# Reshaping an antibody interface against a clostridial protein

Our target was a DUF3885 domain-containing protein from Clostridium. The site combined aromatic and aliphatic side chains on strands with neighboring loops and helices rich in acidic residues.

The target sequence: MTVNQFKEDTITNDLSFFYRDKEYFIFLLNDGYHVGQYDDESNEKVFGKYKDIDKNFNDMIENWFIEDKLLKNIINEIKINY

The starting antibody Fv: VH: DVQLQESGPSLVKPSQTLSLTCSVTGDSGHPGFGSWIRKFPGNRLEYMGYVLLFGKTDYNPSLKSRISITRDTSKNQYYLDLNSVTTEDTATYYCANFRRHYWGQGTLVTVSA VL: DIVLTQSPATLSVTPGNSVSLSCRASQSVNNFLHWYQQKSHESPRLLIKYARYRLSGIPSRFSGSGSGTDFTLSINSVETEDFGMYFCQQRDQGGPTFGGGTKLEIK

Backbone model:
Amino acid sequence: MTVNQFKEDTITNDLSFFYRDKEYFIFLLNDGYHVGQYDDESNEKVFGKYKDIDKNFNDMIENWFIEDKLLKNIINEIKINY
Amino acid sequence: DVQLQESGPSLVKPSQTLSLTCSVTGDSGHPGFGSWIRKFPGNRLEYMGYVLLFGKTDYNPSLKSRISITRDTSKNQYYLDLNSVTTEDTATYYCANFRRHYWGQGTLVTVSA
Amino acid sequence: DIVLTQSPATLSVTPGNSVSLSCRASQSVNNFLHWYQQKSHESPRLLIKYARYRLSGIPSRFSGSGSGTDFTLSINSVETEDFGMYFCQQRDQGGPTFGGGTKLEIK
């Protein structure tokens, strides 16, 4: 999937996805992207320092590490559970 | 598919606490967060609040003094408690999941002496 | 509180024709404006998020536009299944609020 398709999915859906054997979530709320791992509260983050959905999305994919890899580098490896 | 169903009393007396349960079933695996919305007679909708995956809440300021939304992840349920109800709280109450993508069928609660 | 004013209150249309529903906010909500549909005896259904993003499974005849204070939901070639209530909702500030609704009915 393209990065633009992924971005629209994060806007039009509350996503969960699998990367390897763990499940993660992306919820776009009024104060930005709330993301994390379902079974680990300590990994919850909010990407919401901008008033711009596109800027918050770019911040999320460029700065959210999942098992030592940036989200932007694994978009083709995740399996989305809509 | 995710399915939500509200349950609780259909009649509550003034000054009592209205307590409702939202049961979540389906293939999502994790109910994420739950929210409550109500529809008054005359078709006015009011957002009540939500509870996030790890217990953080956000309430409509107009209800903040008397609302509590909680969850039990082991049962895939979340709950609404609305204290000190009056006849003006008569409404159809809906639970919703994943930012209102999935809604329950709604339950009419009448507040009457 | 941000007041959302929907107009018209009732809109009568013959199936096959196109309509536009208006939502006006008392102050800017940027693009944090959402559209819901509620048919008789059904729960509300979210159609459009953030003024223009149609949700998966929503027919392409539905579209949204606008920003700031003036928003439009358009339905091209209304079908009989589209009759019901339509609500706008804002979530920008002051707690979420809904508009009073527009009833779409058969002419």

Binder residues carry the label HC (heavy chain) or LC (light chain), numbered sequentially along each chain. None of these antibodies was made or assayed; every structure and outcome was computed.

## Round 1: HC L53S

We began with HC L53S, which was predicted to destabilize the complex. In CDR-H2, HC Leu53 had rested against target Phe25 and Tyr38. The serine variant could not be placed reliably, but a small polar group probably covered those rings poorly.

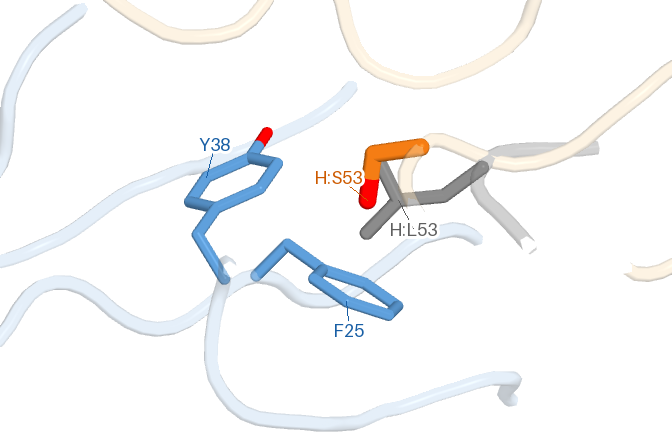
HC L53S, with the old side chain gray, the new one orange, and target Phe25 and Tyr38 blue. Only one of the repeated predictions is pictured each time, with dashes for its possible hydrogen bonds; only those that persist from model to model count as bonds in the text.

## Round 2: HC F54T/LC L55S

HC F54T/LC L55S was inferior to the start by the score. HC Phe54 had lain against target Phe25 and Glu41, whereas LC Leu55 only grazed target Thr12. Losing the ring seemed the likelier cause, though no dependable structure emerged.

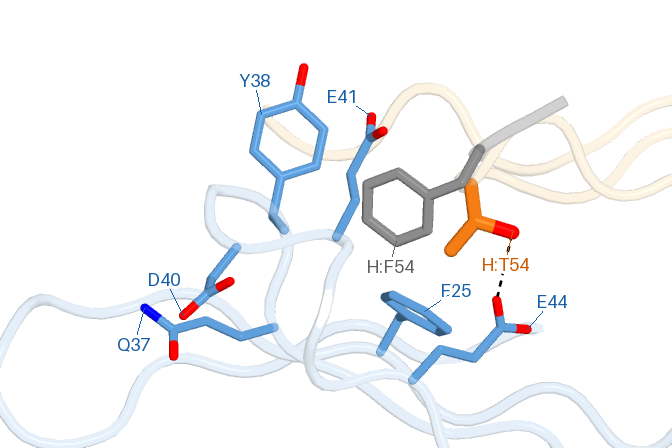
HC F54T near target Phe25, Tyr38 and Glu41.

## Round 3: HC L53S/LC L55A/LC R91K

HC L53S/LC L55A/LC R91K was expected to reduce affinity. Besides shortening both leucines, it replaced LC Arg91, a hydrogen-bond partner of target Asn30. The binding geometry was uncertain, and the HC serine, already unfavorable alone, may have sufficed.

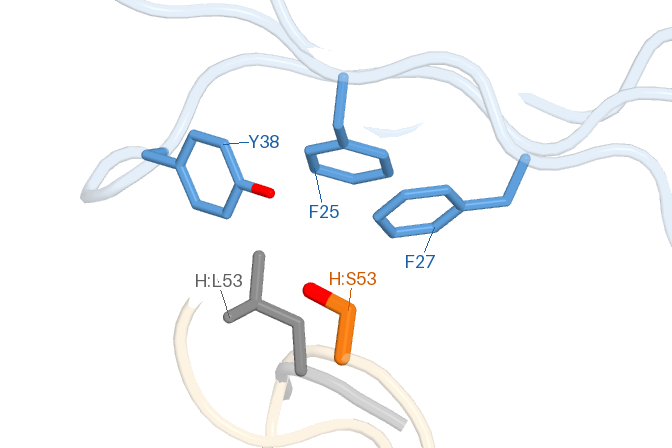
HC L53S beside target Phe25, Phe27 and Tyr38.

## Round 4: HC G29R/F33P

HC G29R/F33P was predicted to stabilize the complex and became the best design so far. In CDR-H1, HC Arg29 formed a salt bridge to target Glu23, where glycine had offered no lasting contact. HC Pro33 kept the contact with target Phe27 but gave up Leu29, while HC His30 and Arg99 gained hydrogen bonds to target Asn81. Either substitution could have contributed.

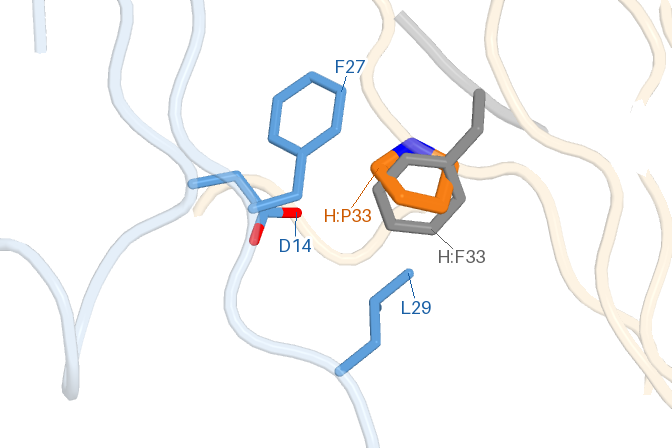
HC F33P with target Asp14, Phe27 and Leu29.

## Round 5: HC D58F

By the score, HC D58F was inferior to that new design. HC Asp58 had hydrogen-bonded to target Asn30; phenylalanine, lacking a polar group, found no steady partner. A new contact between HC Phe54 and target Asp40 apparently did not compensate.

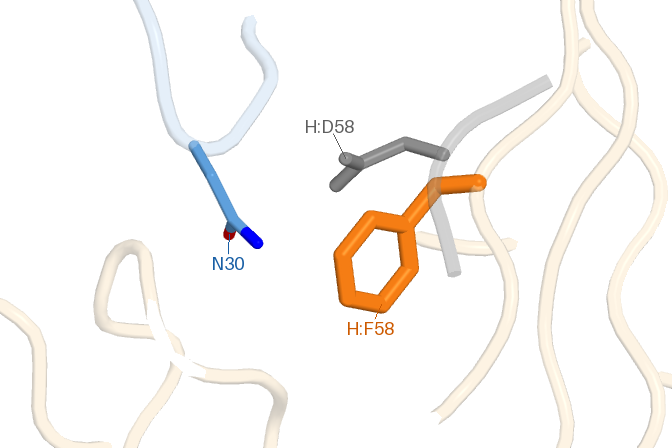
HC D58F beside target Asn30.

## Round 6: HC L52E/LC G94S

Reduced affinity was expected from HC L52E/LC G94S. HC Leu52 had nestled against target Leu29 and His34. Glutamate still touched the leucine and hydrogen-bonded to the histidine, but brought its charge near target Glu44, suggesting repulsion. Neither residue at LC position 94 engaged the target steadily.

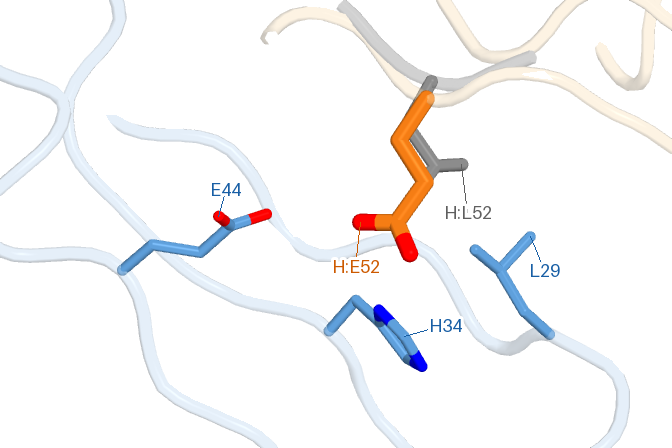
HC L52E among target Leu29, His34 and Glu44.

## Round 7: LC N30S/Y50M

LC N30S/Y50M was predicted to destabilize the complex. LC Tyr50 had spanned target Ile11, Leu28 and Ile53, while methionine reached only Ile11, so this patch probably suited a broad ring. LC position 30 merely brushed target Lys51 before and after.

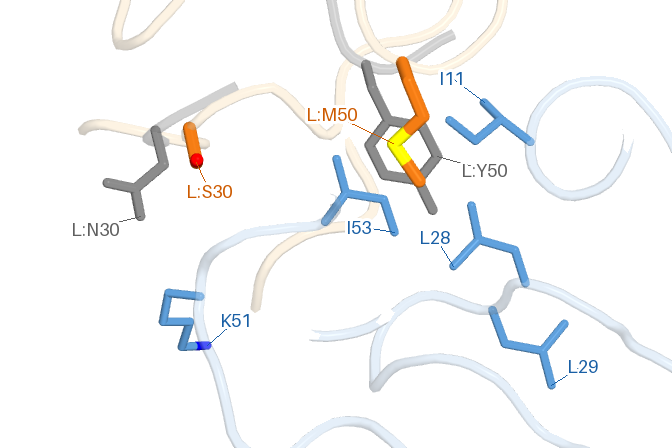
LC N30S/Y50M with target Ile11, Leu28, Lys51 and Ile53.

## Round 8: HC R29K/LC R91K

HC R29K/LC R91K left predicted affinity essentially unchanged and was not kept. The shorter HC Lys29 lost the salt bridge to target Glu23, while LC Lys91 sat more closely against target Asn30 than arginine had. The effects may have canceled.

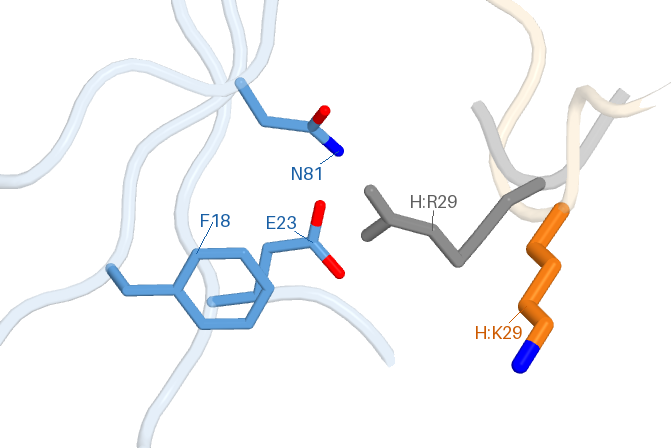
HC R29K near target Phe18, Glu23 and Asn81.

## Round 9: HC L52E/HC L53I/LC N30S

HC L52E/HC L53I/LC N30S was inferior by the score. HC Ile53 added target Phe27 to its neighbors, and LC Ser30 stayed peripheral. However, HC Glu52 lost the packing against target Leu29 and His34 and again approached Glu44, making that acid the leading suspect.

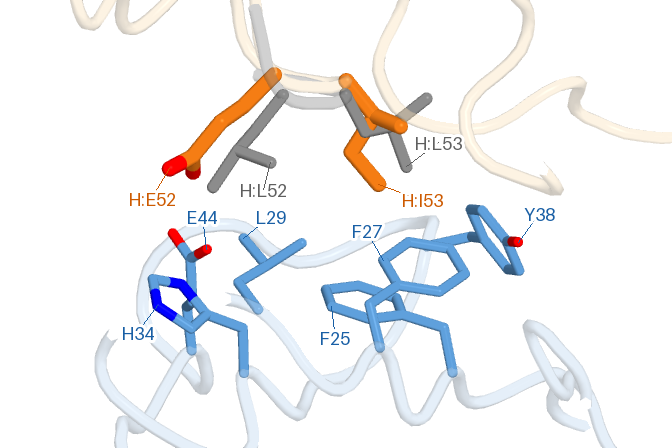
HC L52E/L53I with target Phe27, Leu29, His34 and Glu44.

## Round 10: HC G32L

HC G32L was expected to reduce affinity. A glancing contact with target Phe27 gave way to one with Tyr38, and HC His30 lost its hydrogen bond to target Asn81. The added bulk may have disturbed the loop.

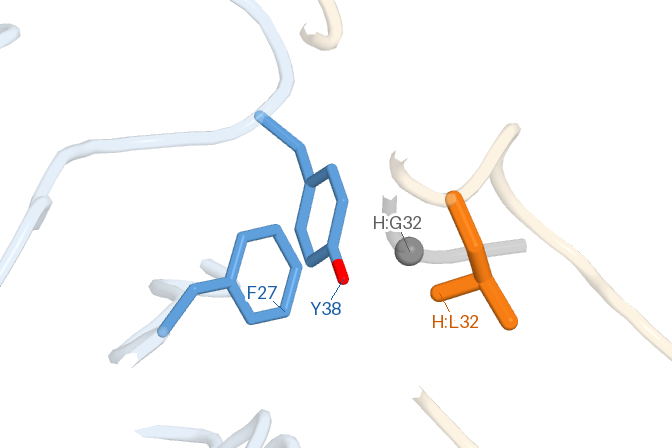
HC G32L near target Phe27 and Tyr38.

## Round 11: HC F54A/K56S

HC F54A/K56S was predicted to destabilize the complex severely. It removed the ring that met target Phe25 and Glu41, along with a lysine that scarcely reached target Val46. No trustworthy pose resulted, but as in round 2, suspicion fell on the missing phenylalanine.

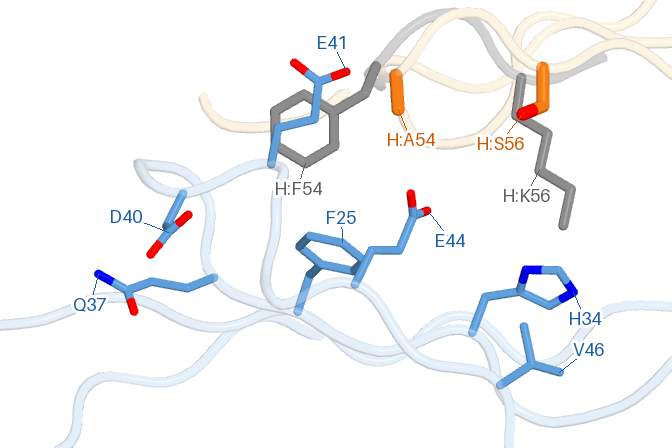
HC F54A/K56S laid onto the earlier design's pose, with target Phe25, Glu41 and Val46.

## Round 12: HC L53I/HC R99S/LC Q93T

HC L53I/HC R99S/LC Q93T was superior by the score, and all three were carried forward. Branched HC Ile53 reached target Phe27 while retaining Phe25 and Tyr38. In CDR-H3, HC Ser99 surrendered arginine's hydrogen bonds to the target backbone but settled against target Asn13 and Asp14, keeping its own backbone bond to Asp14. LC Thr93 skimmed target Lys51. Closer packing plausibly helped, though no substitution was isolated.

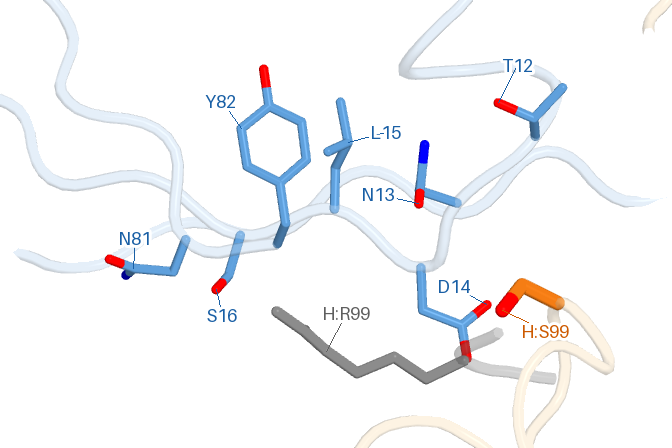
HC R99S with target Asn13, Asp14, Asn81 and Tyr82.

## Round 13: HC P33V/LC R91A

HC P33V/LC R91A was expected to enhance affinity and became the best design so far. HC Val33 still met target Phe27 and, unlike proline, had a backbone NH available for hydrogen bonding. LC Ala91 loosened the contact with target Asn30, while LC Phe32 gained one with target Ile53. The credit could not be divided.

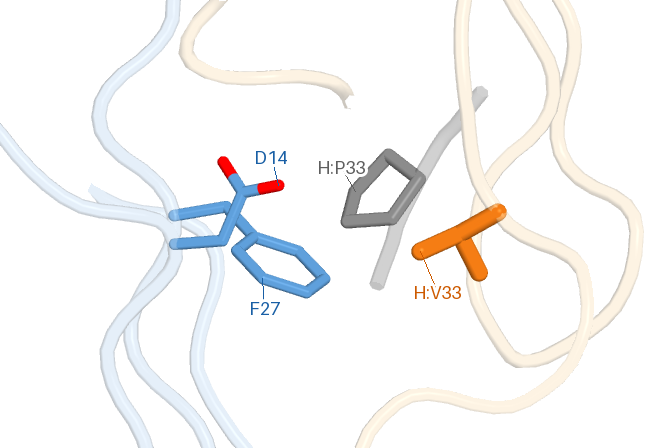
HC P33V beside target Asp14 and Phe27.

## Round 14: LC G94S

LC G94S alone was predicted to stabilize the complex and was retained. Neither glycine nor serine at this CDR-L3 position touched the target consistently, so contacts did not explain the gain. It did point further toward the glutamate as the problem in round 6, although the background differed.

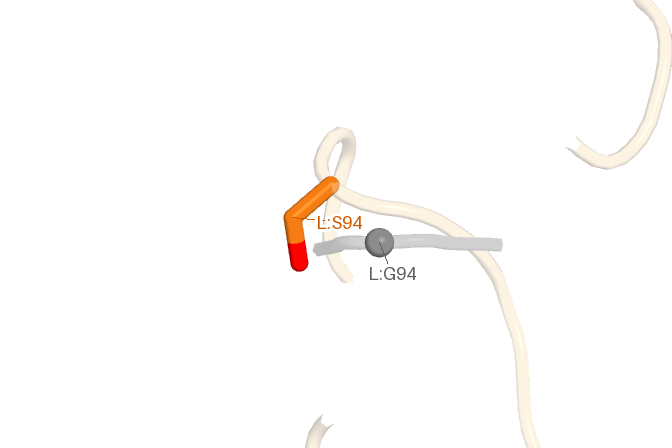
LC G94S, with no target residue close enough to draw.

## Round 15: HC G32L

HC G32L, tried on the updated design, was inferior by the score. Glycine had lightly touched target Asp14 and Phe27; leucine held no steady contact. HC His30 traded target Glu23 and Tyr38 for Tyr82, and HC Val33 lost its backbone bond to target Asp14, again suggesting a disturbed loop.

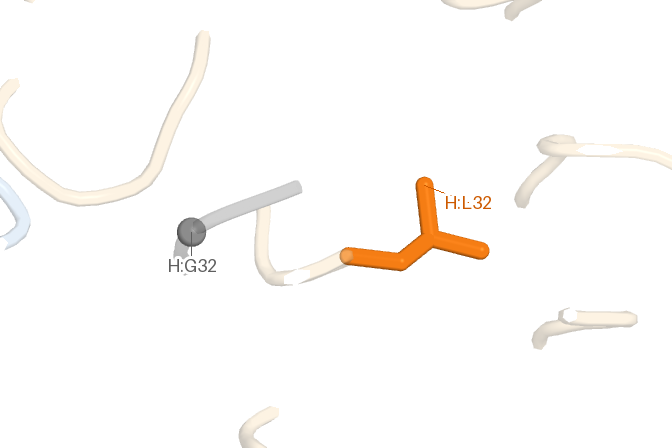
HC G32L, with the old binder laid onto the new pose and no target residue near enough to draw.

## Round 16: HC Y50A/N97H/F98W

A large reduction in affinity was predicted for HC Y50A/N97H/F98W. HC Ala50 lost tyrosine's contact with target Leu29. HC His97 pressed against target Asp14, and HC Trp98 against target Asp14, Phe27 and Leu29, while HC Val33 lost its hold on that aspartate and leucine. The larger side chains may have displaced a better arrangement.

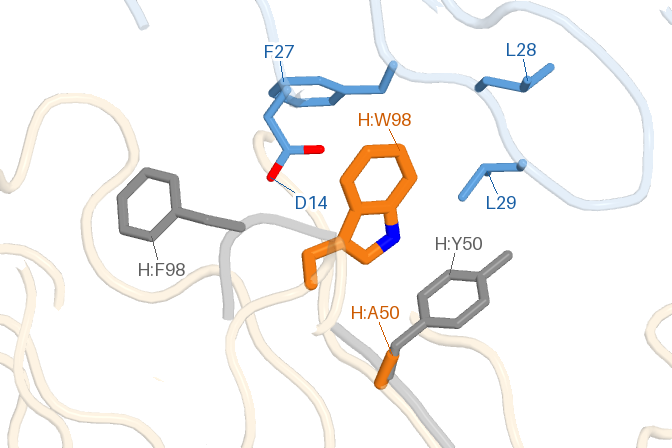
HC Y50A/F98W near target Asp14, Phe27 and Leu29, with the old binder laid onto the new pose.

## Round 17: HC V33F

HC V33F, restoring the starting residue, was predicted to destabilize the complex. Valine had contacted target Asp14, Phe27 and Leu29, with a backbone hydrogen bond to Asp14. Phenylalanine kept only target Phe27, probably being too bulky for the same fit.

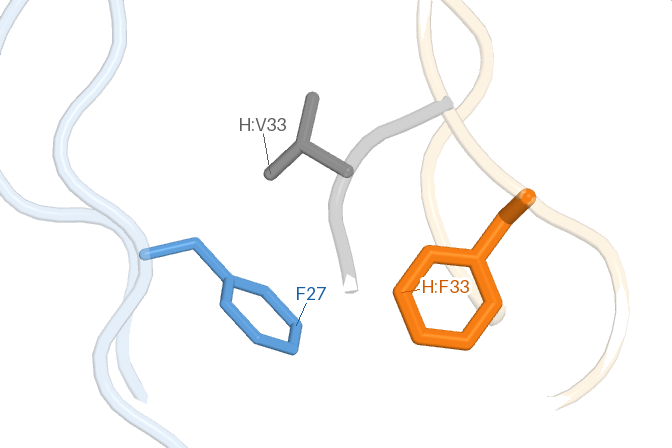
HC V33F beside target Phe27, with the old binder laid onto the new pose.

## Round 18: HC H30R/LC D92Y

HC H30R/LC D92Y was about level by the score and was not adopted. HC Arg30 replaced a hydrogen bond to target Glu23 with salt bridges to Glu23 and Asp39. LC Tyr92 exchanged a salt bridge to target Lys51 for packing and a backbone hydrogen bond, and HC Val33 lost target Asp14. Gains and losses seemingly balanced.

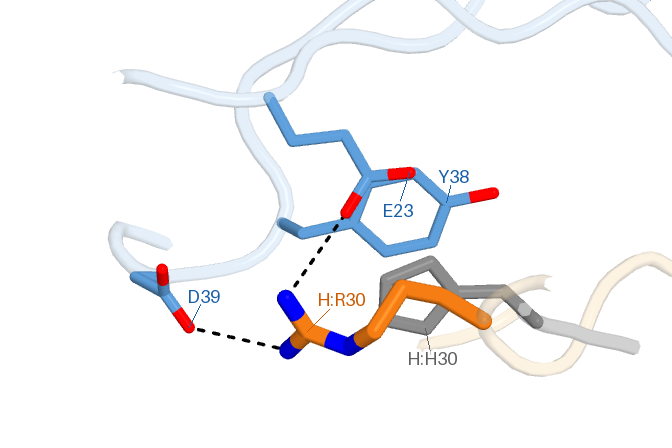
HC H30R with target Glu23, Tyr38 and Asp39.

## The final design and what this target wanted

The overall best design came from round 14 and was far superior to the start by the score, with a confidently predicted interface. It carried HC G29R/F33V/L53I/R99S and LC R91A/Q93T/G94S.

Its sequence: VH: DVQLQESGPSLVKPSQTLSLTCSVTGDSRHPGVGSWIRKFPGNRLEYMGYVLIFGKTDYNPSLKSRISITRDTSKNQYYLDLNSVTTEDTATYYCANFSRHYWGQGTLVTVSA VL: DIVLTQSPATLSVTPGNSVSLSCRASQSVNNFLHWYQQKSHESPRLLIKYARYRLSGIPSRFSGSGSGTDFTLSINSVETEDFGMYFCQQADTSGPTFGGGTKLEIK

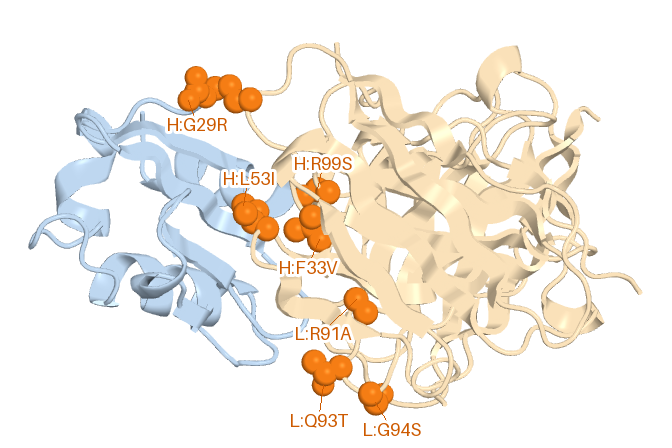
The final complex, with the target pale blue, the binder pale orange and side chains changed from the start as orange spheres.

So what did the predictions favor? First came hydrophobic cover: leucine at HC 52 against target Leu29 and His34, a branched aliphatic residue at HC 53 against target Phe25, Phe27 and Tyr38, and an aromatic ring at HC 54. Tyrosines at HC 50 and LC 50 extended that cover over target Leu29, Ile11, Leu28 and Ile53.

They also favored compact residues near target Asp14: HC Gly32, Val33 and Ser99, the last two bonding to it through their backbones. Polar partners included HC His30 for target Glu23, HC Asp58 for target Asn30 and LC Asp92 for target Lys51. HC Arg29 ended against target Asn81, so its early salt bridge was not a fixed feature.

Finally, the predictions argued against an acid at HC 52, small replacements at HC 53 or 54, loss of either position-50 tyrosine, and extra bulk around target Asp14. Several of those lessons rested on combined substitutions and remained inferences.